User: Which surface does the binder cover on this target, a PepSY domain-containing protein from Thalassospira?

Target sequence: MLKILAAVVALSTYGFLPTLASAEEVSCNAPKDQWQKPEALQTMLEAKGWKVKRIKTEDGCYEVYALDDKGERVETFFDPASLEAVNKKDGD

Starting binder, an 88-residue minibinder: SNRQAAIRLLILQQVPLWIQQYKEEQRQQGQQKPSDAQIRKLFKRIARLSRKIVLDLTADEENNNPMDEVLDDDFEKEIYRRIKRALQ

A model of the two together, with the target as the first chain:
């Protein structure tokens, strides 16, 4: 246990951990009365083969923590009204 | 659990480094003292990074909710206090 903690501390100095620049600001502005339930988003993603671990609300968006259809870990933001993934370039 | 405590210590060790990176961003923009809104935005960025660390380090746990166990409200409040102390 202590050896594992020491190894994790040493690795943090080599940039395996995320930097602040990698945490881009993401926001959505759909009115609350147009929001679909998070269960609808979960059902949609599971139909695509995702294994959803958590859906959170962050900055007006749904933030999803999941395994995608290839089993890879993903963190993706969705517009809560349209249930479309948030695109950085266009903002909708 | 010992894993939860270790992940929290790692995150607390990273918080001052993320704050230093933020201060450098602000110096390049010529800003000196962040507003309350800017501090709240930084907290959200740091919380997101903390969640990524928890997800990565608990990827081998099935159907456990380690996110709520590691990043509970009290721990997130502690992170926020550290950000405010460092930037005020």
């Amino acid at each position: 246990m202590l050896k594992i903690l020491a190894a994790v501390v040493a690795l943090s100095t080599y940039g395996f951990l995320p930097t602040l620049a990698s945490a881009e600001e993401v926001s959505c502005n759909a009115p609350k009365d147009q929001w679909q339930k998070p269960e609808a988003l979960q059902t949609m993603l599971e139909a695509k083969g995702w294994k959803v671990k958590r859906i959170k609300t962050e900055d007006g968006c749904y933030e999803v923590y999941a395994l995608d259809d290839k089993g890879e870990r993903v963190e993706t933001f969705f517009d809560p009204a349209s249930l479309e993934a948030v695109n950085k370039k266009d903002g909708d | 659990s010992n894993r939860q405590a270790a992940i929290r210590l790692l995150i607390l060790q990273q918080v001052p480094l993320w704050i230093q990176q933020y201060k450098e961003e602000q110096r390049q923009q010529g800003q000196q003292k962040p507003s309350d809104a800017q501090i709240r935005k930084l907290f959200k960025r740091i919380a997101r990074l903390s969640r990524k660390i928890v997800l990565d380090l608990t990827a081998d746990e099935e159907n456990n909710n380690p996110m709520d166990e590691v990043l509970d409200d009290d721990f997130e409040k502690e992170i926020y206090r550290r950000i405010k102390r460092a930037l005020q």

Model: The site spans several strands, neighbouring loops and a short helical turn. Structures and outcomes alike are computed rather than measured, with each effect drawn from a comparison of modelled interfaces. Every mutant is built on, and compared with, the best design so far, called the baseline.

User: What happens to binding when the binder carries p.Lys52Arg, in its second helix?

Model: The starting design has no reliable pose, so Lys52 has no contacts to describe. Binding is predicted to improve, and this mutant becomes the baseline. Arg52 forms a salt bridge with the target's Glu75 and hydrogen bonds to its Ser22, including the backbone. Arginine's broad, branched tip may let it hold both at once.

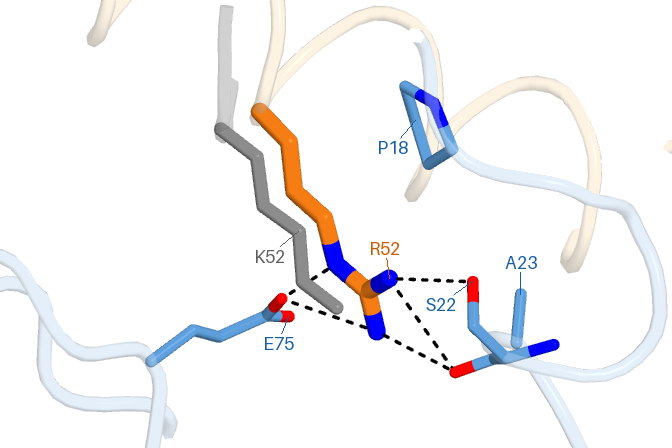
The p.Lys52Arg change, with the old side chain gray, the new one orange, and target Pro18, Ser22, Ala23 and Glu75 blue. Only one of the repeated predictions is pictured each time, with dashes for its possible hydrogen bonds; the text follows the consensus of the predictions, so the two can differ.

User: Leu55, in the same helix, rests against the target's Tyr65. Does p.Leu55Phe enhance affinity?

Model: Yes, predicted affinity is greatly enhanced, and the change is kept. Phe55 still meets Tyr65 and also reaches Lys53, Ala66 and Arg73 on the target's strands. The larger, flat ring likely covers this patch more fully. Next door, the binder's Asp56 gains a backbone hydrogen bond to Arg73.

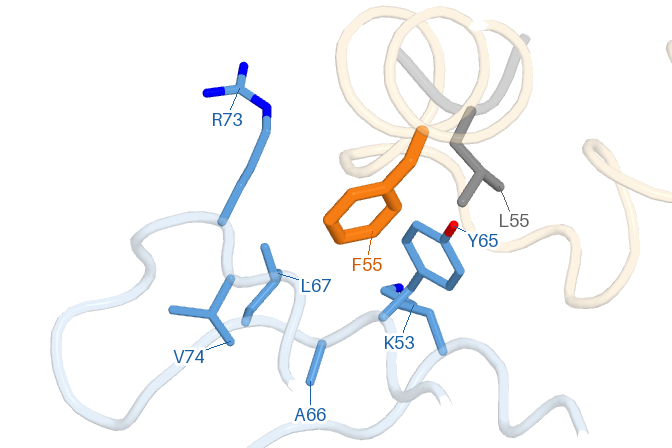
The p.Leu55Phe change beside target Lys53, Tyr65, Ala66 and Arg73.

User: Could p.Gln13Trp + p.Arg52Gln + p.Phe55Met weaken the interaction?

Model: Gln13, in the first helix, only grazes the target's Val8. Arg52 holds its Pro18, Ser22 and Glu75, and Phe55 covers the strand patch. The combination is expected to weaken binding greatly, so the baseline stands. Trp13 finds no lasting partner, Gln52 keeps just a hydrogen bond to Glu75, and Met55 meets Tyr65 and Arg73 but misses Lys53 and Ala66. Losing the charge and the ring plausibly hurts, though the effects cannot be separated.

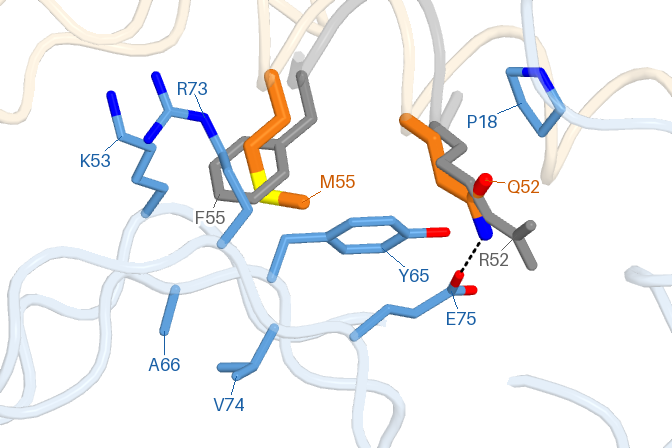
The p.Arg52Gln and p.Phe55Met changes near target Pro18, Tyr65, Arg73 and Glu75.

User: Could p.Leu9Gln + p.Asp56Asn + p.Asp60Lys boost binding?

Model: Leu9, in the first helix, and Asp60, in a loop, have no stable target contacts, while Asp56 leans on the target's Arg73 and bonds to it through the backbone. This mutant is predicted to boost binding, and all three changes enter the baseline. Gln9 stays free of the target, Asn56 keeps the backbone bond, and Lys60 lies against Arg73 despite their shared positive charge. These contacts do not explain the gain, and no single change can be credited.

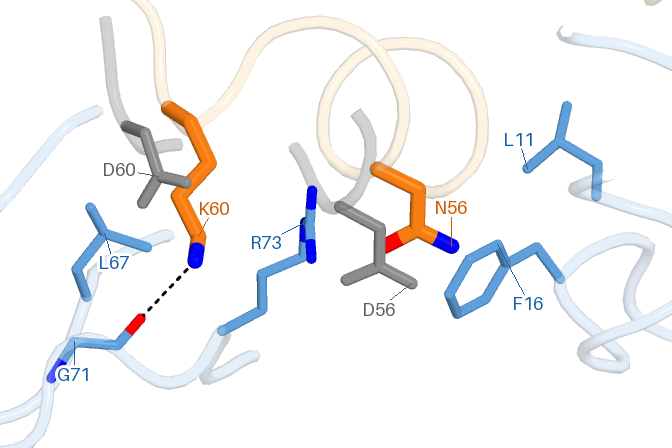
The p.Asp56Asn and p.Asp60Lys changes near target Phe16, Leu67, Gly71 and Arg73.

User: Arg52 touches the target's Pro18, Ser22 and Glu75. What happens with the reversal p.Arg52Lys?

Model: Modelled binding deteriorates, so arginine stays. Lys52 keeps the Glu75 salt bridge and the Pro18 contact but loses the hydrogen bonds to Ser22. Positive charge alone therefore seems insufficient here.

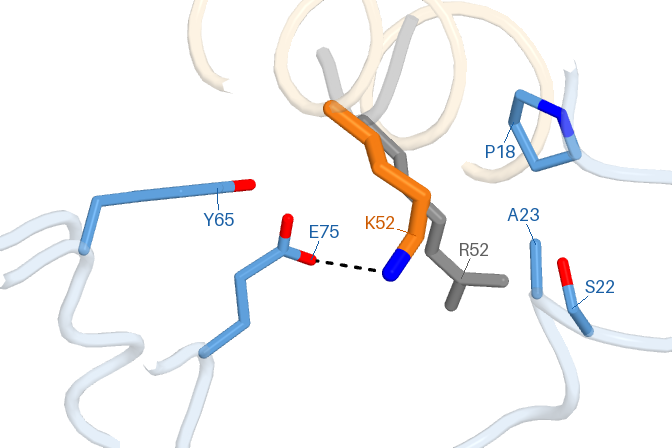
The p.Arg52Lys change beside target Pro18, Ser22 and Glu75.

User: Arg85, in the binder's third helix, has no lasting contact with the target. Does p.Arg85Glu enhance affinity?

Model: No, predicted affinity is comparable, and the baseline is unchanged. Glu85 finds no partner either, which presumably explains why reversing the charge matters so little.

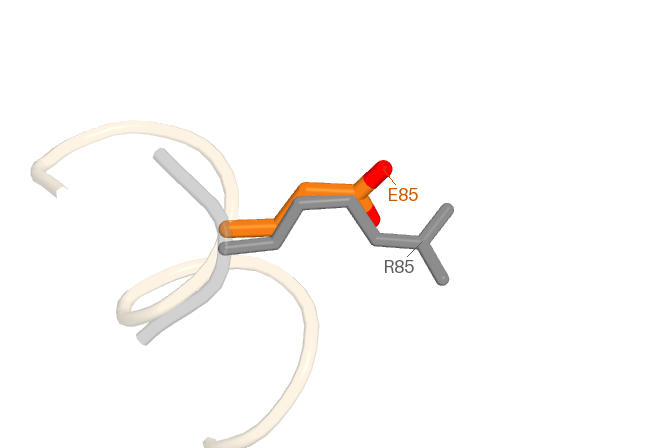
The p.Arg85Glu change, with no target residue near enough to draw.

User: Gln32, in a binder loop, also lacks a stable partner. Could p.Gln32Glu weaken the interaction?

Model: Unlikely; binding is expected to stay similar, and the change is not adopted. Glu32 remains clear of the target, so its added charge probably has little to attract or repel.

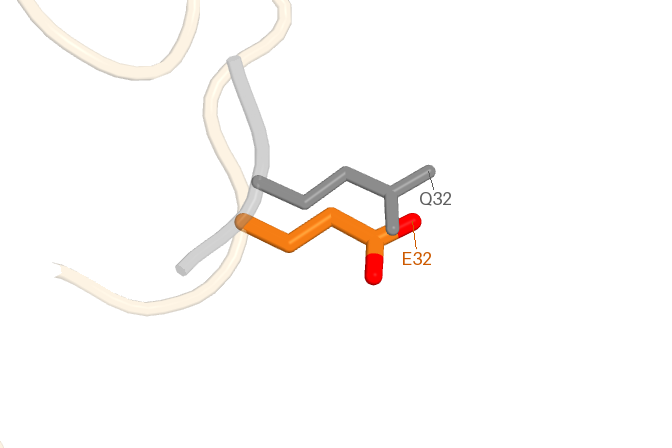
The p.Gln32Glu change, with no target residue close by.

User: Could p.Arg51Ala, in the second helix, boost binding?

Model: Arg51 forms a salt bridge with the target's Glu63, hydrogen bonds to its Tyr65, and lies against both Tyr65 and the similarly charged Lys56. Alanine is predicted to reduce binding sharply and is dropped. The mutant has no reliable pose at all. Any relief from repulsion by Lys56 seems far outweighed by losing a long side chain that anchors the helix to the strands.

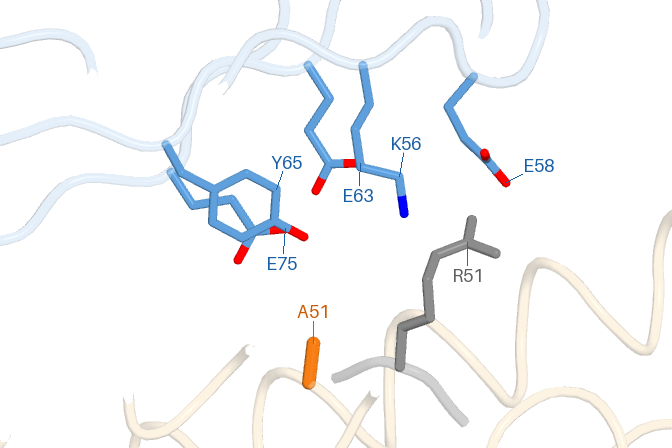
The p.Arg51Ala change beside target Lys56, Glu63 and Tyr65.

User: What happens when the binder carries p.Ile53Tyr + p.Ala59Ile + p.Glu61Asp?

Model: Ile53, in the second helix, sits against the target's Leu17 and Pro18. In the following loop, Ala59 touches the target's Arg73, and Glu61 makes a backbone hydrogen bond to its Lys53. Binding is expected to deteriorate, so the baseline holds. None of the new residues keeps a stable contact, and the binder's Trp18 loses the target's Leu20. The bulkier side chains may unseat the binder, but no one change is isolated.

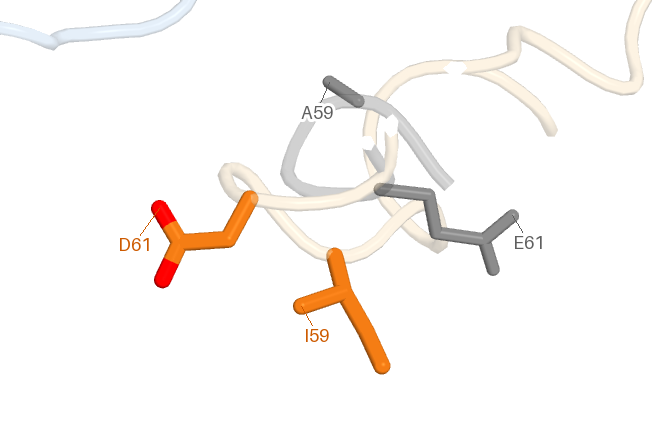
The p.Ala59Ile and p.Glu61Asp changes, with the old binder overlaid on the new pose and no target residue near enough to draw.

User: Does p.Arg48Lys, in the second helix, enhance affinity?

Model: Arg48 hydrogen bonds to the backbone of the target's Ala23 and Glu24, and presses against Ala23, Glu63 and Phe77. With lysine, predicted affinity is diminished, so Arg48 is retained. Lys48 keeps only the Glu24 bond and the Phe77 contact. Its single amino group apparently cannot bridge the loop and strands as fully as arginine's wider tip.

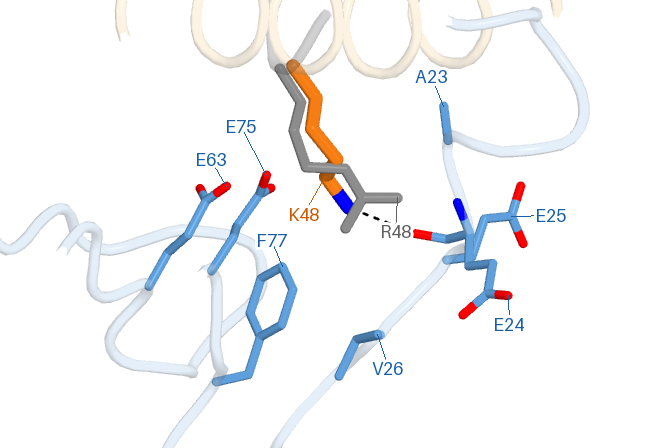
The p.Arg48Lys change beside target Ala23, Glu24, Glu63 and Phe77.

User: One helical turn earlier, Arg45 lies along the target's Leu20 and Ala23 and hydrogen bonds to both backbones. Could p.Arg45Ile weaken the interaction?

Model: Yes, it is predicted to weaken it, and the change is discarded. Ile45 merely brushes those residues, and the binder's Arg48 also loses its hold on Ala23. Although both target side chains are nonpolar, their backbone seems to need a long hydrogen bond donor.

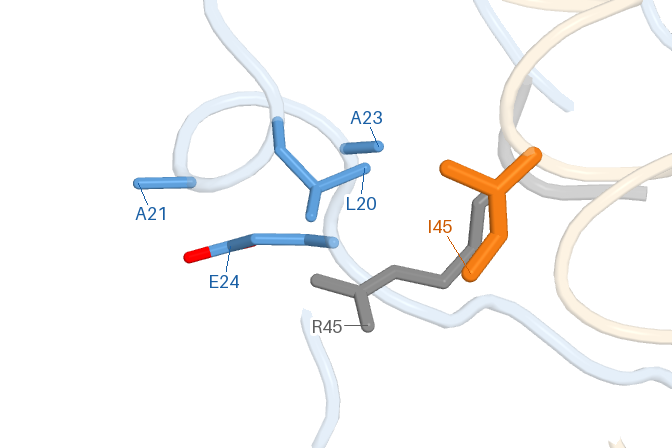
The p.Arg45Ile change beside target Leu20, Ala21, Ala23 and Glu24.

User: Could p.Arg45Phe + p.Arg51Leu + p.Asn56Lys boost binding?

Model: In the baseline, Arg45 bonds to the target's Leu20 and Ala23, Arg51 to its Glu63 and Tyr65, and Asn56, through the backbone, to its Arg73. This mutant is predicted to reduce binding greatly and is set aside. Phe45 rests on Leu20, Ala23 and Glu25, and Leu51 on Arg54 and Tyr65, but neither can replace arginine's polar bonds. Lys56 keeps the Arg73 bond and adds one to the backbone of the target's Phe16. The lost arginine bonds are a plausible cause, consistent with the single changes at 45 and 51, though each share is unknown.

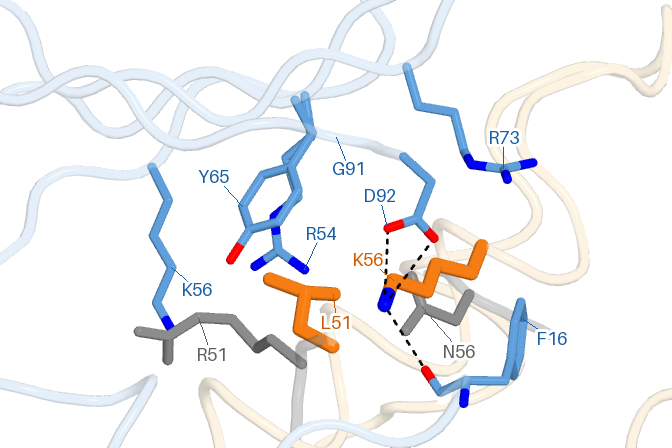
The p.Arg51Leu and p.Asn56Lys changes near target Phe16, Arg54, Tyr65 and Arg73.

User: Lys44, in the second helix, forms a salt bridge with Asp59 in a target loop. What happens with p.Lys44Asn?

Model: Computed binding deteriorates, and the baseline keeps lysine. Asn44 hardly reaches the target's Glu58 and Asp59. Shorter and neutral, it gives up the salt bridge, which likely accounts for the decline.

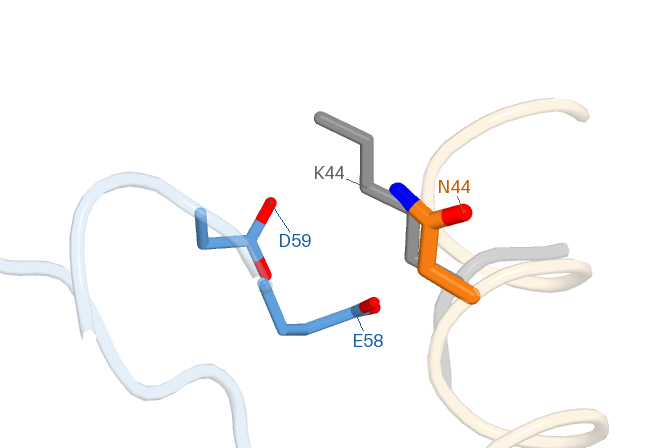
The p.Lys44Asn change beside target Glu58 and Asp59.

User: Starting again from Lys44 paired with Asp59, does p.Lys44Glu enhance affinity?

Model: No, predicted affinity is greatly diminished, and this change is also dropped. Glu44 places a negative charge close to both Glu58 and Asp59. Turning attraction into repulsion would explain why it fares worse than neutral asparagine.

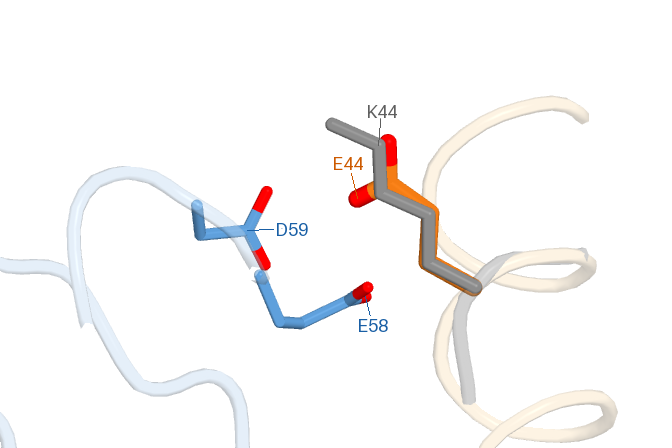
The p.Lys44Glu change beside target Glu58 and Asp59.

User: The binder's Lys60 lies against the target's Arg73, positive beside positive. Could p.Lys60Asp weaken the interaction?

Model: Unlikely; modelled binding stays similar, and Lys60 remains. Asp60 only skims Arg73 and forms no salt bridge, so charge seems to matter little here. This reversal also suggests that Lys60 is not essential to the gain seen when it arrives with Gln9 and Asn56.

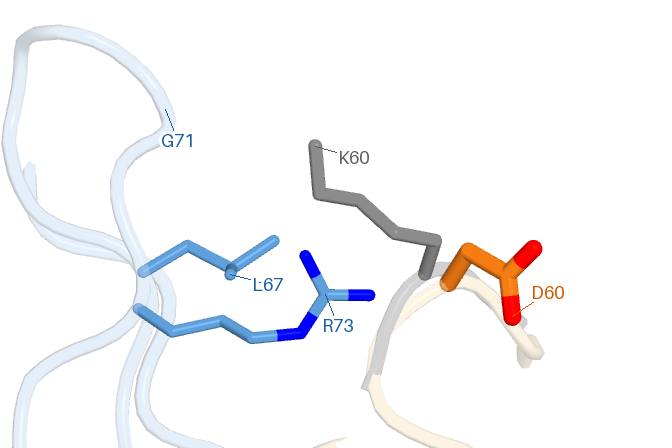
The p.Lys60Asp change near target Leu67, Gly71 and Arg73.

User: Its loop neighbour Ala59 also touches the target's Arg73. Could p.Ala59Leu boost binding?

Model: No, binding is expected to stay level, so the baseline stands. Leu59 makes only glancing contact with Arg73. The binder's Asn56 loses its backbone bond to Arg73, while its Phe55 and Thr58 each gain one. The region seems to rearrange, trading contacts without net benefit.

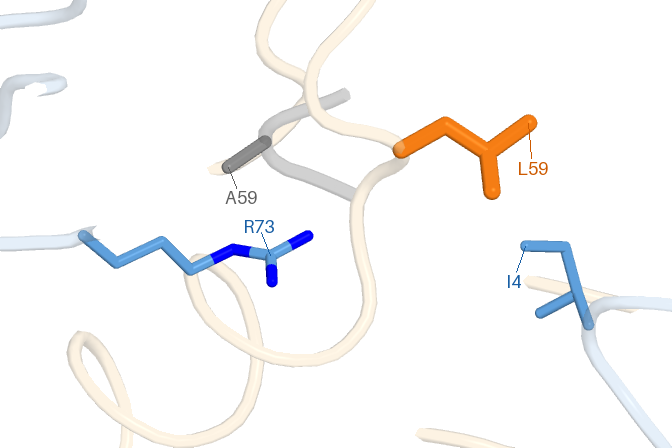
The p.Ala59Leu change near target Ile4 and Arg73, with the old binder overlaid on the new pose.

User: Which design comes out best overall?

Model: It is the one carrying p.Leu9Gln + p.Lys52Arg + p.Leu55Phe + p.Asp56Asn + p.Asp60Lys. It is predicted to bind far better than the starting design, and its interface is modelled with confidence.

Final binder: SNRQAAIRQLILQQVPLWIQQYKEEQRQQGQQKPSDAQIRKLFKRIARLSRRIVFNLTAKEENNNPMDEVLDDDFEKEIYRRIKRALQ

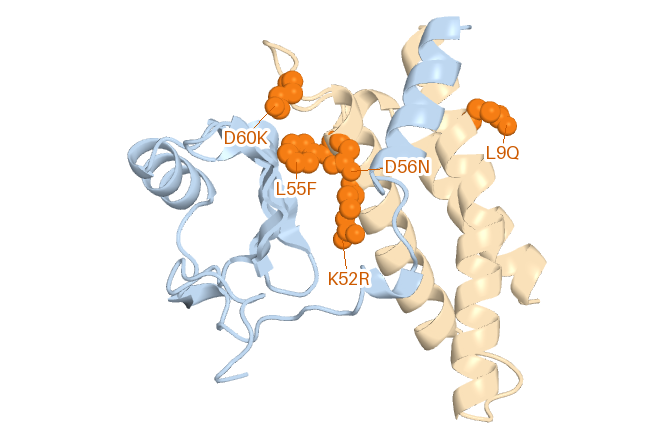
The final complex, with the target pale blue, the binder pale orange, and side chains that differ from the start as orange spheres.

User: What does this target want from a binder?

Model: The predictions favor an interface carried by the binder's second helix, with long, positive side chains facing the target's acidic groups and exposed backbone. They favor Lys44 opposite Asp59, Arg45 at the backbone of Leu20 and Ala23, Arg48 at that of Ala23 and Glu24, Arg51 at Glu63 and Tyr65, and Arg52 between Ser22 and Glu75. At binder position 55, they favor a phenylalanine ring over the target's Lys53, Tyr65, Ala66 and Arg73.

The binder's Leu10, Trp18, Leu42, Leu49 and Ile53 add nonpolar packing across the target's Leu17, Pro18 and Leu20, although none is tested alone. The single changes at binder positions 32, 59, 60 and 85 make little predicted difference.

The predictions argue against lysine at 48 or 52, against nonpolar replacements at 45 or 51, and against removing the charge at 44. The costliest single changes are stripping Arg51 down to alanine and placing an acid at 44, beside the target's Glu58 and Asp59.